Interviewer: The target is a DUF262 domain-containing protein from Methanococcus maripaludis: MQDLKVEKIIPYNIYFSISECKQLIDESYLVIDRGLPREYYYDDIKASEIVESILLPRVLGEVIYLHEEDSVYYSSIDGKQRILSMIRFINNEFPLTELKKLKELNGKYFRDLDSQLQRKYEKWGIWAILLKKES

The starting binder is a nanobody, numbered sequentially along its chain: QVQLVESGGGLVQAGGSLRLSCTASGYDDGFDILAWYRQAPGKERELVAAIHDDAGLVYADSVKGRFTISRDNTKNTVSLQMDSLKPEDTAVYYCNAGRRSFGFGLGDQFWGQGTQVTVSS

Predicted starting complex, target first:
């Protein structure tokens, strides 16, 4: 089947901060949840584990895959829960709960973190790959 | 003119090790992201590992714990140490370098010509 081998998918590396990700979502350039709010299912404990992993040094992350449709980017892979957890925390939607390592931060919202931790979180890099067809 | 030159590929027995190296030339400012991708026959090119200027790291699940990416910004060089090699690691390995443009980050990306890694059983 020659037609299946003619379309090449070219990856584009994307590395953006959590604050940049939030801005793209707020401006509707990146759509993580296609209008189904109930698709977010992490409780505060699980979401807090994601935030803790970001605040610890040198956490190896999983790549988030994106595709483009009409100049809007969509997450097409099981990264939605992680991204939404990151965004919910920077939006002050839940307090850190039952942290196992950074226990002194339990009970704190993003707004309650000192400025050094807030900047570390805001600048933390999300690895994404945009899969594009070669034109 | 930017050029990426890979080296270090070859034939190795399963369980062995190889070290890939890639040197960028023709661009004085360096790159924000350096990465290794690989492509086996009949498969799509897939990420193996990437490293950012801020020391952010990512690895494909299939290589975690076996491969180590590193960069030397003074020489514009990225390396991939590959240990405990398996036959499924057989592929052409490509060096990739990118600069992030302002905004969403879809800046220019450059690819090397690739170096063959063959792991025999």
């Amino acid at each position: 089947m020659q037609d299946l081998k003619v379309e090449k998918i070219i990856p584009y590396n994307i590395y953006f901060s959590i604050s940049e990700c939030k801005q793209l979502i707020d401006e509707s350039y990146l759509v993580i949840d296609r209008g189904l709010p109930r698709e977010y299912y992490y409780d505060d404990i699980k979401a807090s584990e994601i935030v803790e992993s970001i605040l610890l040094p040198r956490v190896l992350g999983e790549v988030i895959y994106l595709h483009e449709e009409d100049s809007v980017y969509y997450s097409s892979i099981d990264g939605k829960q992680r991204i939404l957890s990151m965004i919910r925390f920077i939006n002050n939607e839940f307090p850190l709960t039952e942290l196992k390592k950074l226990k002194e931060l339990n009970g704190k919202y993003f707004r309650d973190l000192d400025s050094q931790l807030q900047r570390k979180y805001e600048k933390w890099g999300i690895w994404a790959i945009l899969l594009k067809k070669e034109s | 003119q930017v050029q990426l030159v890979e080296s270090g590929g070859g034939l190795v027995q399963a369980g062995g090790s190889l070290r890939l190296s890639c040197t960028a030339s023709g661009y004085d400012d360096g790159f924000d992201i350096l990465a290794w991708y690989r492509q086996a026959p009949g498969k799509e090119r897939e990420l193996v590992a990437a490293i950012h200027d801020d020391a952010g790291l990512v690895y494909a699940d299939s290589v975690k714990g076996r491969f180590t990416i590193s960069r030397d910004n003074t020489k514009n060089t990225v390396s991939l140490q590959m240990d405990s090699l398996k036959p499924e690691d057989t592929a052409v390995y490509y060096c990739n370098a990118g600069r992030r443009s302002f905004g969403f980050g879809l800046g220019d990306q450059f690819w090397g010509q690739g170096t063959q890694v063959t792991v025999s059983s």

Designer: Every structure and binding outcome here is a prediction; nothing is measured.

Interviewer: If the A50D/D54Y mutant were made, would it lose grip on the target?

Designer: Yes, its predicted grip loosens greatly. Originally, in CDR2, binder Ala50 rests against target Trp127 and binder Asp54 hydrogen-bonds to target Tyr15. The mutant has no reliable pose. Burying a charge against tryptophan may be costly, but the bulky new tyrosine could also be responsible.

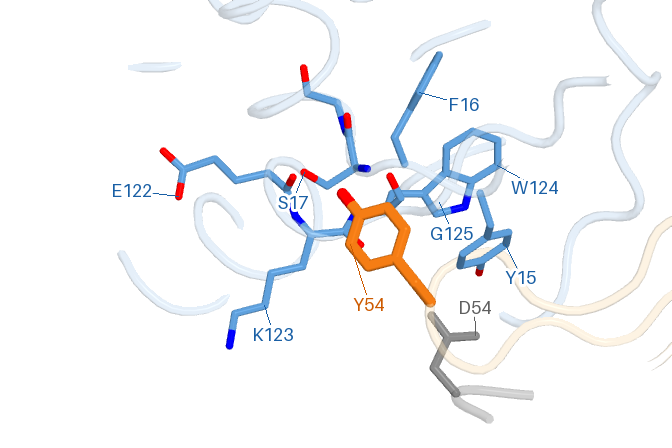
D54Y overlaid on the earlier pose near target Tyr15 and Trp124, with the old side chain gray, the new orange and target residues blue. These views use one predicted model apiece and draw its polar contacts as dashes; the text goes by what most predictions agree on, which may be fewer bonds.

Interviewer: Is D54E/L57V something I'd regret ordering, binding-wise?

Designer: Probably; predicted binding gets far worse. Glutamate lengthens the CDR2 side chain that bonds to target Tyr15, while valine shortens the one touching target Leu60. Either could spoil the fit, though the mutant's placement is too uncertain to tell.

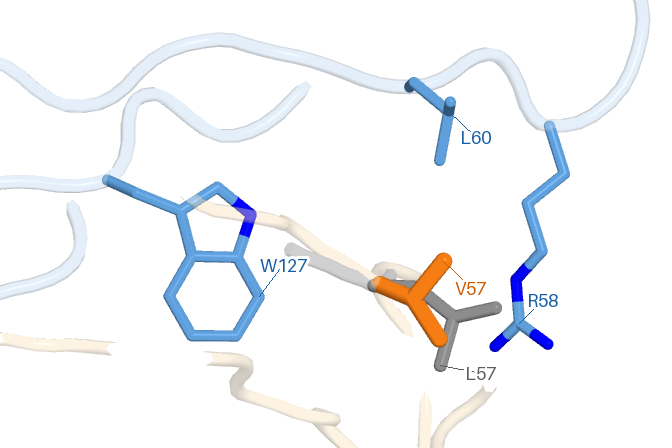
L57V with target Arg58, Leu60 and Trp127.

Interviewer: Does A35Q/H52R reduce how well the binder holds on?

Designer: Yes, the modelled hold is sharply reduced. Ala35 in CDR1 only grazes target Asn13, and His52 in CDR2 lies against target Tyr15 and Trp127. Both replacements are longer, so crowding is plausible, but there is no trustworthy pose to check.

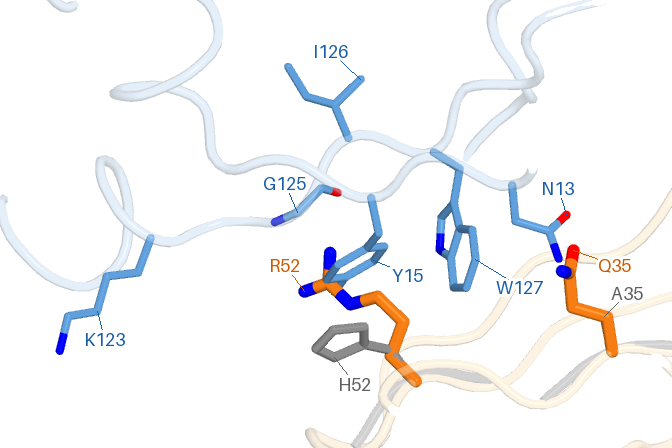
A35Q/H52R overlaid on the earlier pose, near target Asn13, Tyr15 and Trp127.

Interviewer: Would A55G/V58P loosen the grip?

Designer: Yes, severely, in the prediction. Binder Ala55 normally makes a backbone hydrogen bond to target Arg58, and binder Val58 meets target Val63 and Trp127. No dependable pose emerges. Glycine frees the backbone and proline constrains it, so CDR2 may lose its shape.

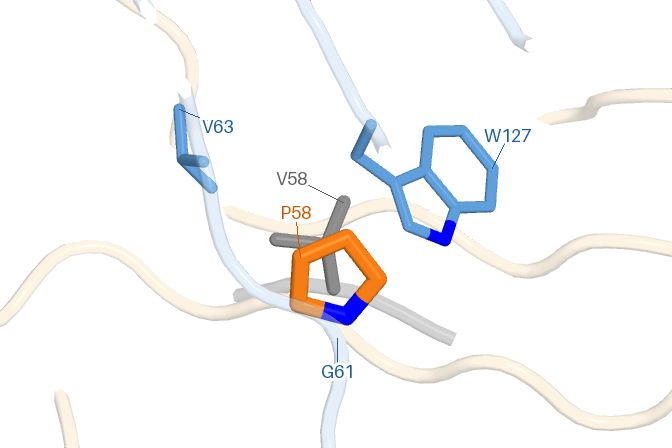
V58P with target Gly61, Val63 and Trp127.

Interviewer: Would I regret ordering A55Q/G56F?

Designer: Probably; expected binding is worse, so the start remains the running best. Binder position 55 trades its backbone bond to target Arg58 for a bond to target Tyr15 and contact with Trp124. Binder Phe56 reaches target Val59 and Trp127, where glycine made little contact. However, binder Asp54 loses target Tyr15, and binder Tyr37 stops packing against target Asn13. The new contacts seem to displace existing ones.

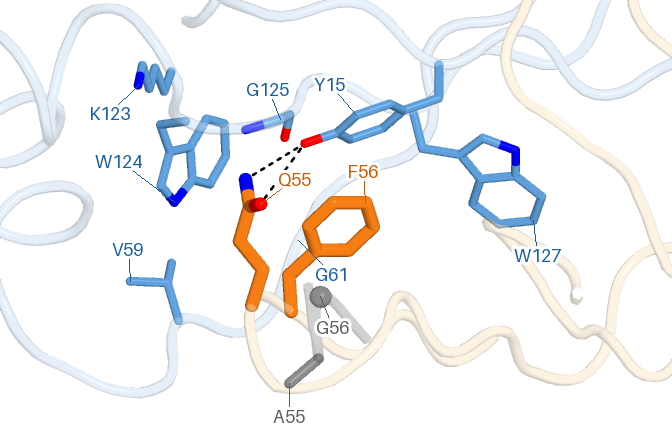
A55Q/G56F with target Tyr15, Val59, Trp124 and Trp127.

Interviewer: Does G98S/G105L weaken the hold?

Designer: No, the predicted hold becomes firmer, and this becomes the running best. Neither CDR3 glycine had a steady target contact. Now binder Ser98 just brushes target Asn13, binder Leu105 has no stable partner, and binder Asp54 loses target Tyr15. The contacts don't explain the gain; perhaps replacing two glycines steadies the loop.

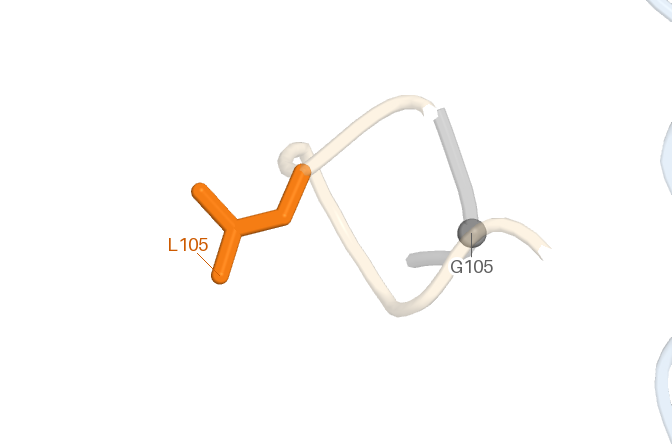
G105L with the old binder overlaid on the new pose, and no target residue close enough to draw.

Interviewer: If I33L/D54K/Y59R were added, would the binder lose grip?

Designer: Yes, its computed grip loosens greatly. In CDR1, Leu33 keeps isoleucine's contacts with target Asn13 and Trp127 and adds Ile14 and Tyr15. Binder position 54 still has no steady partner, and binder Arg59 gives up tyrosine's contact with target Leu60. The altered branching or the added positive charge might hurt; this mutant can't separate them.

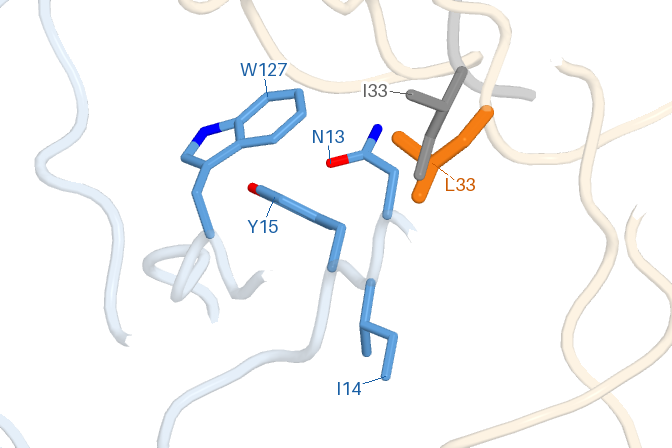
I33L with target Asn13, Ile14, Tyr15 and Trp127.

Interviewer: Is V58A/G107V an order I'd regret?

Designer: Probably; modelled binding gets worse. Binder Val58 covers target Gly61, Val63 and Trp127, whereas alanine reaches only the tryptophan. In CDR3, Val107 gains a contact with target Tyr12, but binder Leu106 loses target Leu130. My inference is that alanine leaves a hydrophobic patch underfilled, though either substitution could contribute.

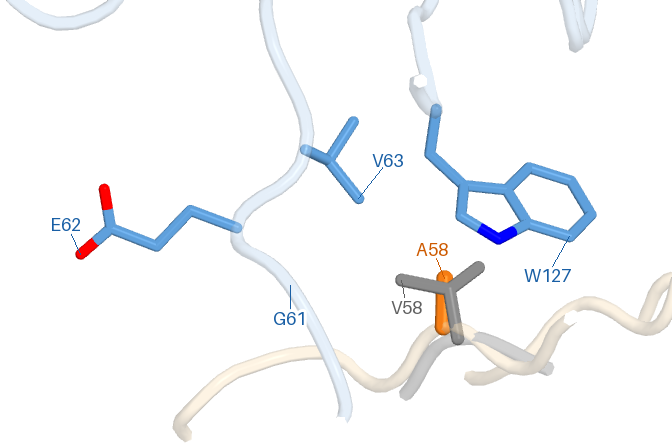
V58A with target Gly61, Val63 and Trp127.

Interviewer: Does H52M/L57Q reduce the hold?

Designer: Yes, the predicted hold is reduced. Binder Met52 touches target Tyr15 and Trp127 as histidine does, and binder Gln57, like leucine, only skims target Gly61 and Trp127. The contacts offer no explanation, although a flat histidine ring may suit those aromatic neighbours better than a flexible chain.

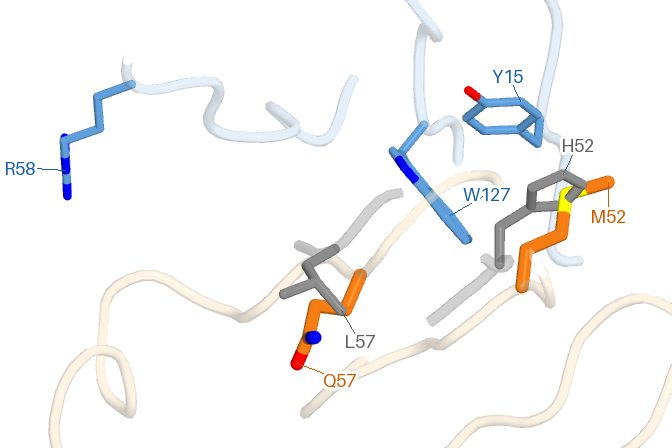
H52M/L57Q with target Tyr15, Arg58 and Trp127.

Interviewer: Would the R100G/F104S mutant lose grip?

Designer: No, its expected grip stays about the same, and the running best is unchanged. In CDR3, Arg100's salt bridge to target Glu20 disappears, as does Phe104's contact with target Tyr29. Instead, binder Gly100 bonds backbone to backbone with target Tyr15, and binder Phe102 settles against target Ile14, Phe16 and Leu24. Those gains may offset the losses.

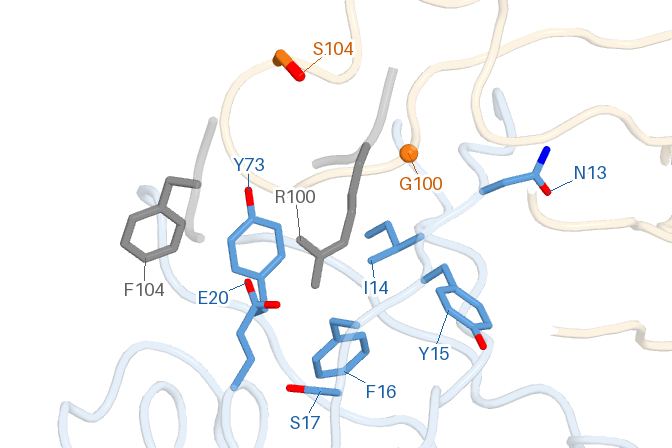
R100G/F104S with target Ile14, Tyr15, Phe16 and Glu20.

Interviewer: Binding-wise, would I regret H52N/V58N/F104P?

Designer: Probably; predicted binding is far worse. Binder Asn52 keeps histidine's aromatic partners and adds a hydrogen bond to target Tyr15. Binder Pro104 keeps target Tyr29 and adds Ser71. But binder Asn58 loses target Gly61 and Val63, retaining only Trp127. A polar amide may suit that patch poorly, though three substitutions leave the cause open.

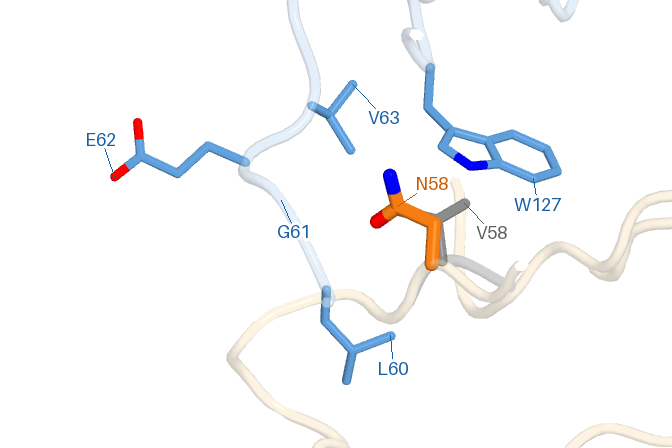
V58N with target Gly61, Val63 and Trp127.

Interviewer: Does I33M/H52L lessen the hold on the target?

Designer: Yes, the computed hold falls steeply. Binder position 33 still meets target Asn13 and Trp127, and position 52 still meets target Tyr15 and Trp127, so the contacts don't account for it. Exact shape may matter more here than hydrophobicity alone.

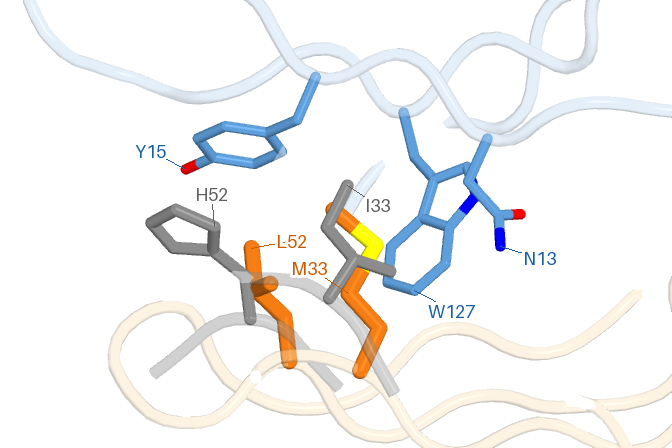
I33M/H52L with target Asn13, Tyr15 and Trp127.

Interviewer: If G56N/Y59I/Q109N were made, would its grip slip?

Designer: No, its predicted grip tightens, making it the running best. Where glycine barely reached, binder Asn56 packs against and hydrogen-bonds to target Tyr15, and binder Asp54 regains both interactions with that tyrosine. Binder Ile59 has less contact with target Leu60 than tyrosine had. In CDR3, Asn109 preserves glutamine's bond to the backbone of target Pro11 and its contact with Tyr12. The short polar partners for target Tyr15 are a plausible, unisolated source of the gain.

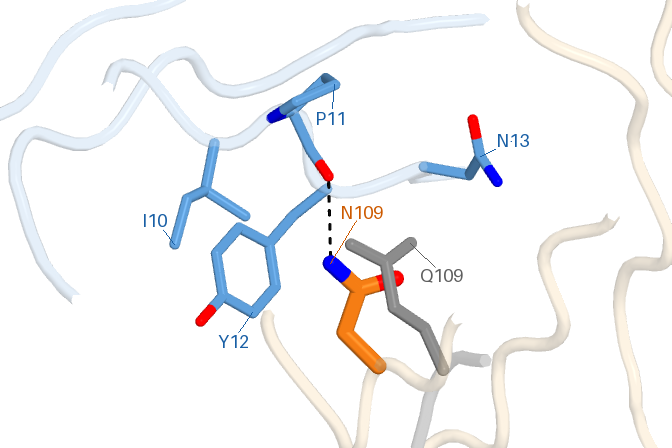
Q109N with target Pro11, Tyr12 and Asn13.

Interviewer: Is H52F/R100E/L105G something I'd regret ordering?

Designer: Probably; expected binding gets much worse. In the running best, binder Leu105 now nestles against target Ile14, Phe16, Leu24 and Tyr73, and glycine would remove that packing. Binder Glu100 would put a like charge near target Glu20 in place of a salt bridge, and binder Phe52 enlarges the ring beside target Tyr15 and Trp127. Without a reliable pose, all three remain suspects.

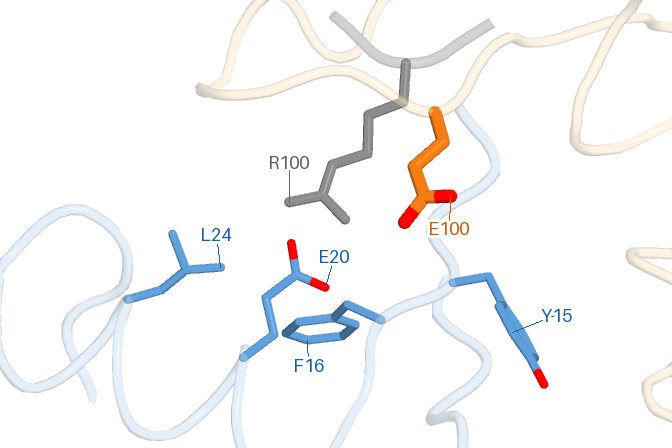
R100E overlaid on the earlier pose, near target Tyr15, Phe16, Glu20 and Leu24.

Interviewer: Does I33L/D54A reduce how well it holds?

Designer: Yes, the modelled hold is greatly reduced. Binder Ala54 loses aspartate's hydrogen bond and packing with target Tyr15. Binder Leu33 again adds target Ile14 and Tyr15, while hydrogen bonds vanish from binder Ser98 to target Asn13 and from binder Asn109 to target Pro11. Extra packing apparently fails to make up for the disturbed polar contacts.

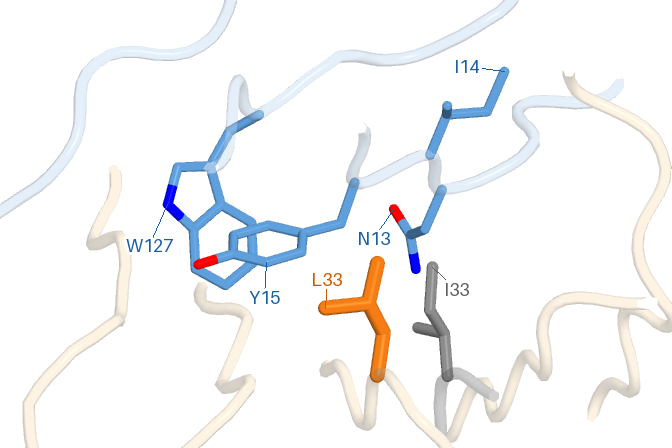
I33L beside target Asn13, Ile14, Tyr15 and Trp127.

Interviewer: Would F104P/G107V lose grip?

Designer: No, its predicted grip tightens, and both substitutions are kept. Binder Pro104 sits against target Glu20 and Leu24, where phenylalanine had no steady partner. Binder Val107 meets target Ile14, whereas glycine only grazed target Tyr12. Binder Leu106 lets go of target Tyr12, Ile14 and Leu130, suggesting that CDR3 repacks. Both substitutions appeared in losing mutants, so their effects may depend on context or may have been masked.

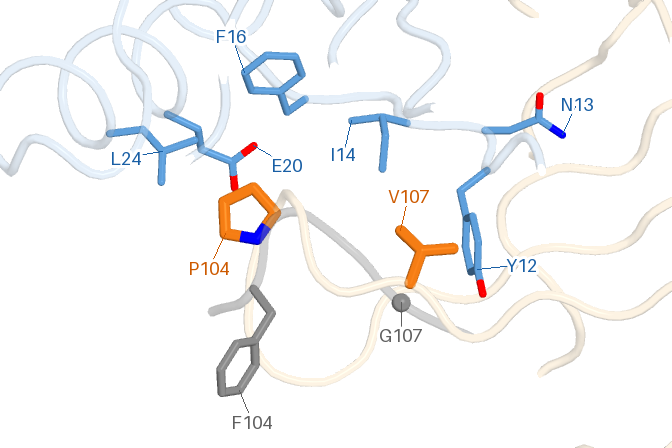
F104P/G107V with the old binder overlaid on the new pose, near target Tyr12, Ile14, Glu20 and Leu24.

Interviewer: Which design is best overall?

Designer: The one carrying G56N/Y59I/G98S/F104P/G105L/G107V/Q109N, which has a confidently modelled interface and is predicted to bind far better than the start: QVQLVESGGGLVQAGGSLRLSCTASGYDDGFDILAWYRQAPGKERELVAAIHDDANLVIADSVKGRFTISRDNTKNTVSLQMDSLKPEDTAVYYCNASRRSFGPLLVDNFWGQGTQVTVSS

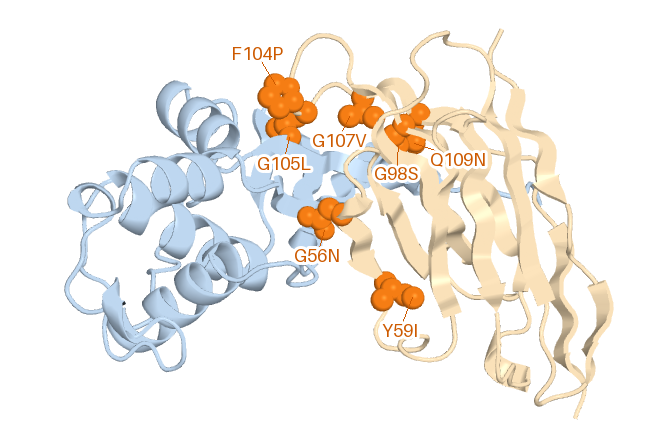
The final complex, target pale blue and binder pale orange, with side chains that differ from the start as orange spheres.

Interviewer: What does this target want from a binder?

Designer: The predictions favor a close fit around target Trp127, supplied by binder Ile33, Ala50, His52 and Val58: branched hydrophobic side chains at 33 and 58, a small one at 50 and histidine at 52. They also favor polar partners along the target strand from Pro11 to Tyr15. Binder Asp54 and Asn56 bond to target Tyr15, binder Tyr37 and Asn96 to target Asn13, and binder Asn109 to the backbone of target Pro11.

In CDR3, they favor nonpolar Pro104, Leu105 and Val107 over the target patch formed by Ile14, Phe16, Leu24 and Tyr73. Binder Arg100 complements target Glu20, although one mutant loses that bridge, gains other contacts and fares about the same.

They argue against replacing binder Ile33 or His52, shrinking Val58 or making it polar, and placing acidic side chains beside target Trp127 or Glu20. Because every mutant combines substitutions, these preferences are inferences, and extra contacts alone do not ensure better predicted binding.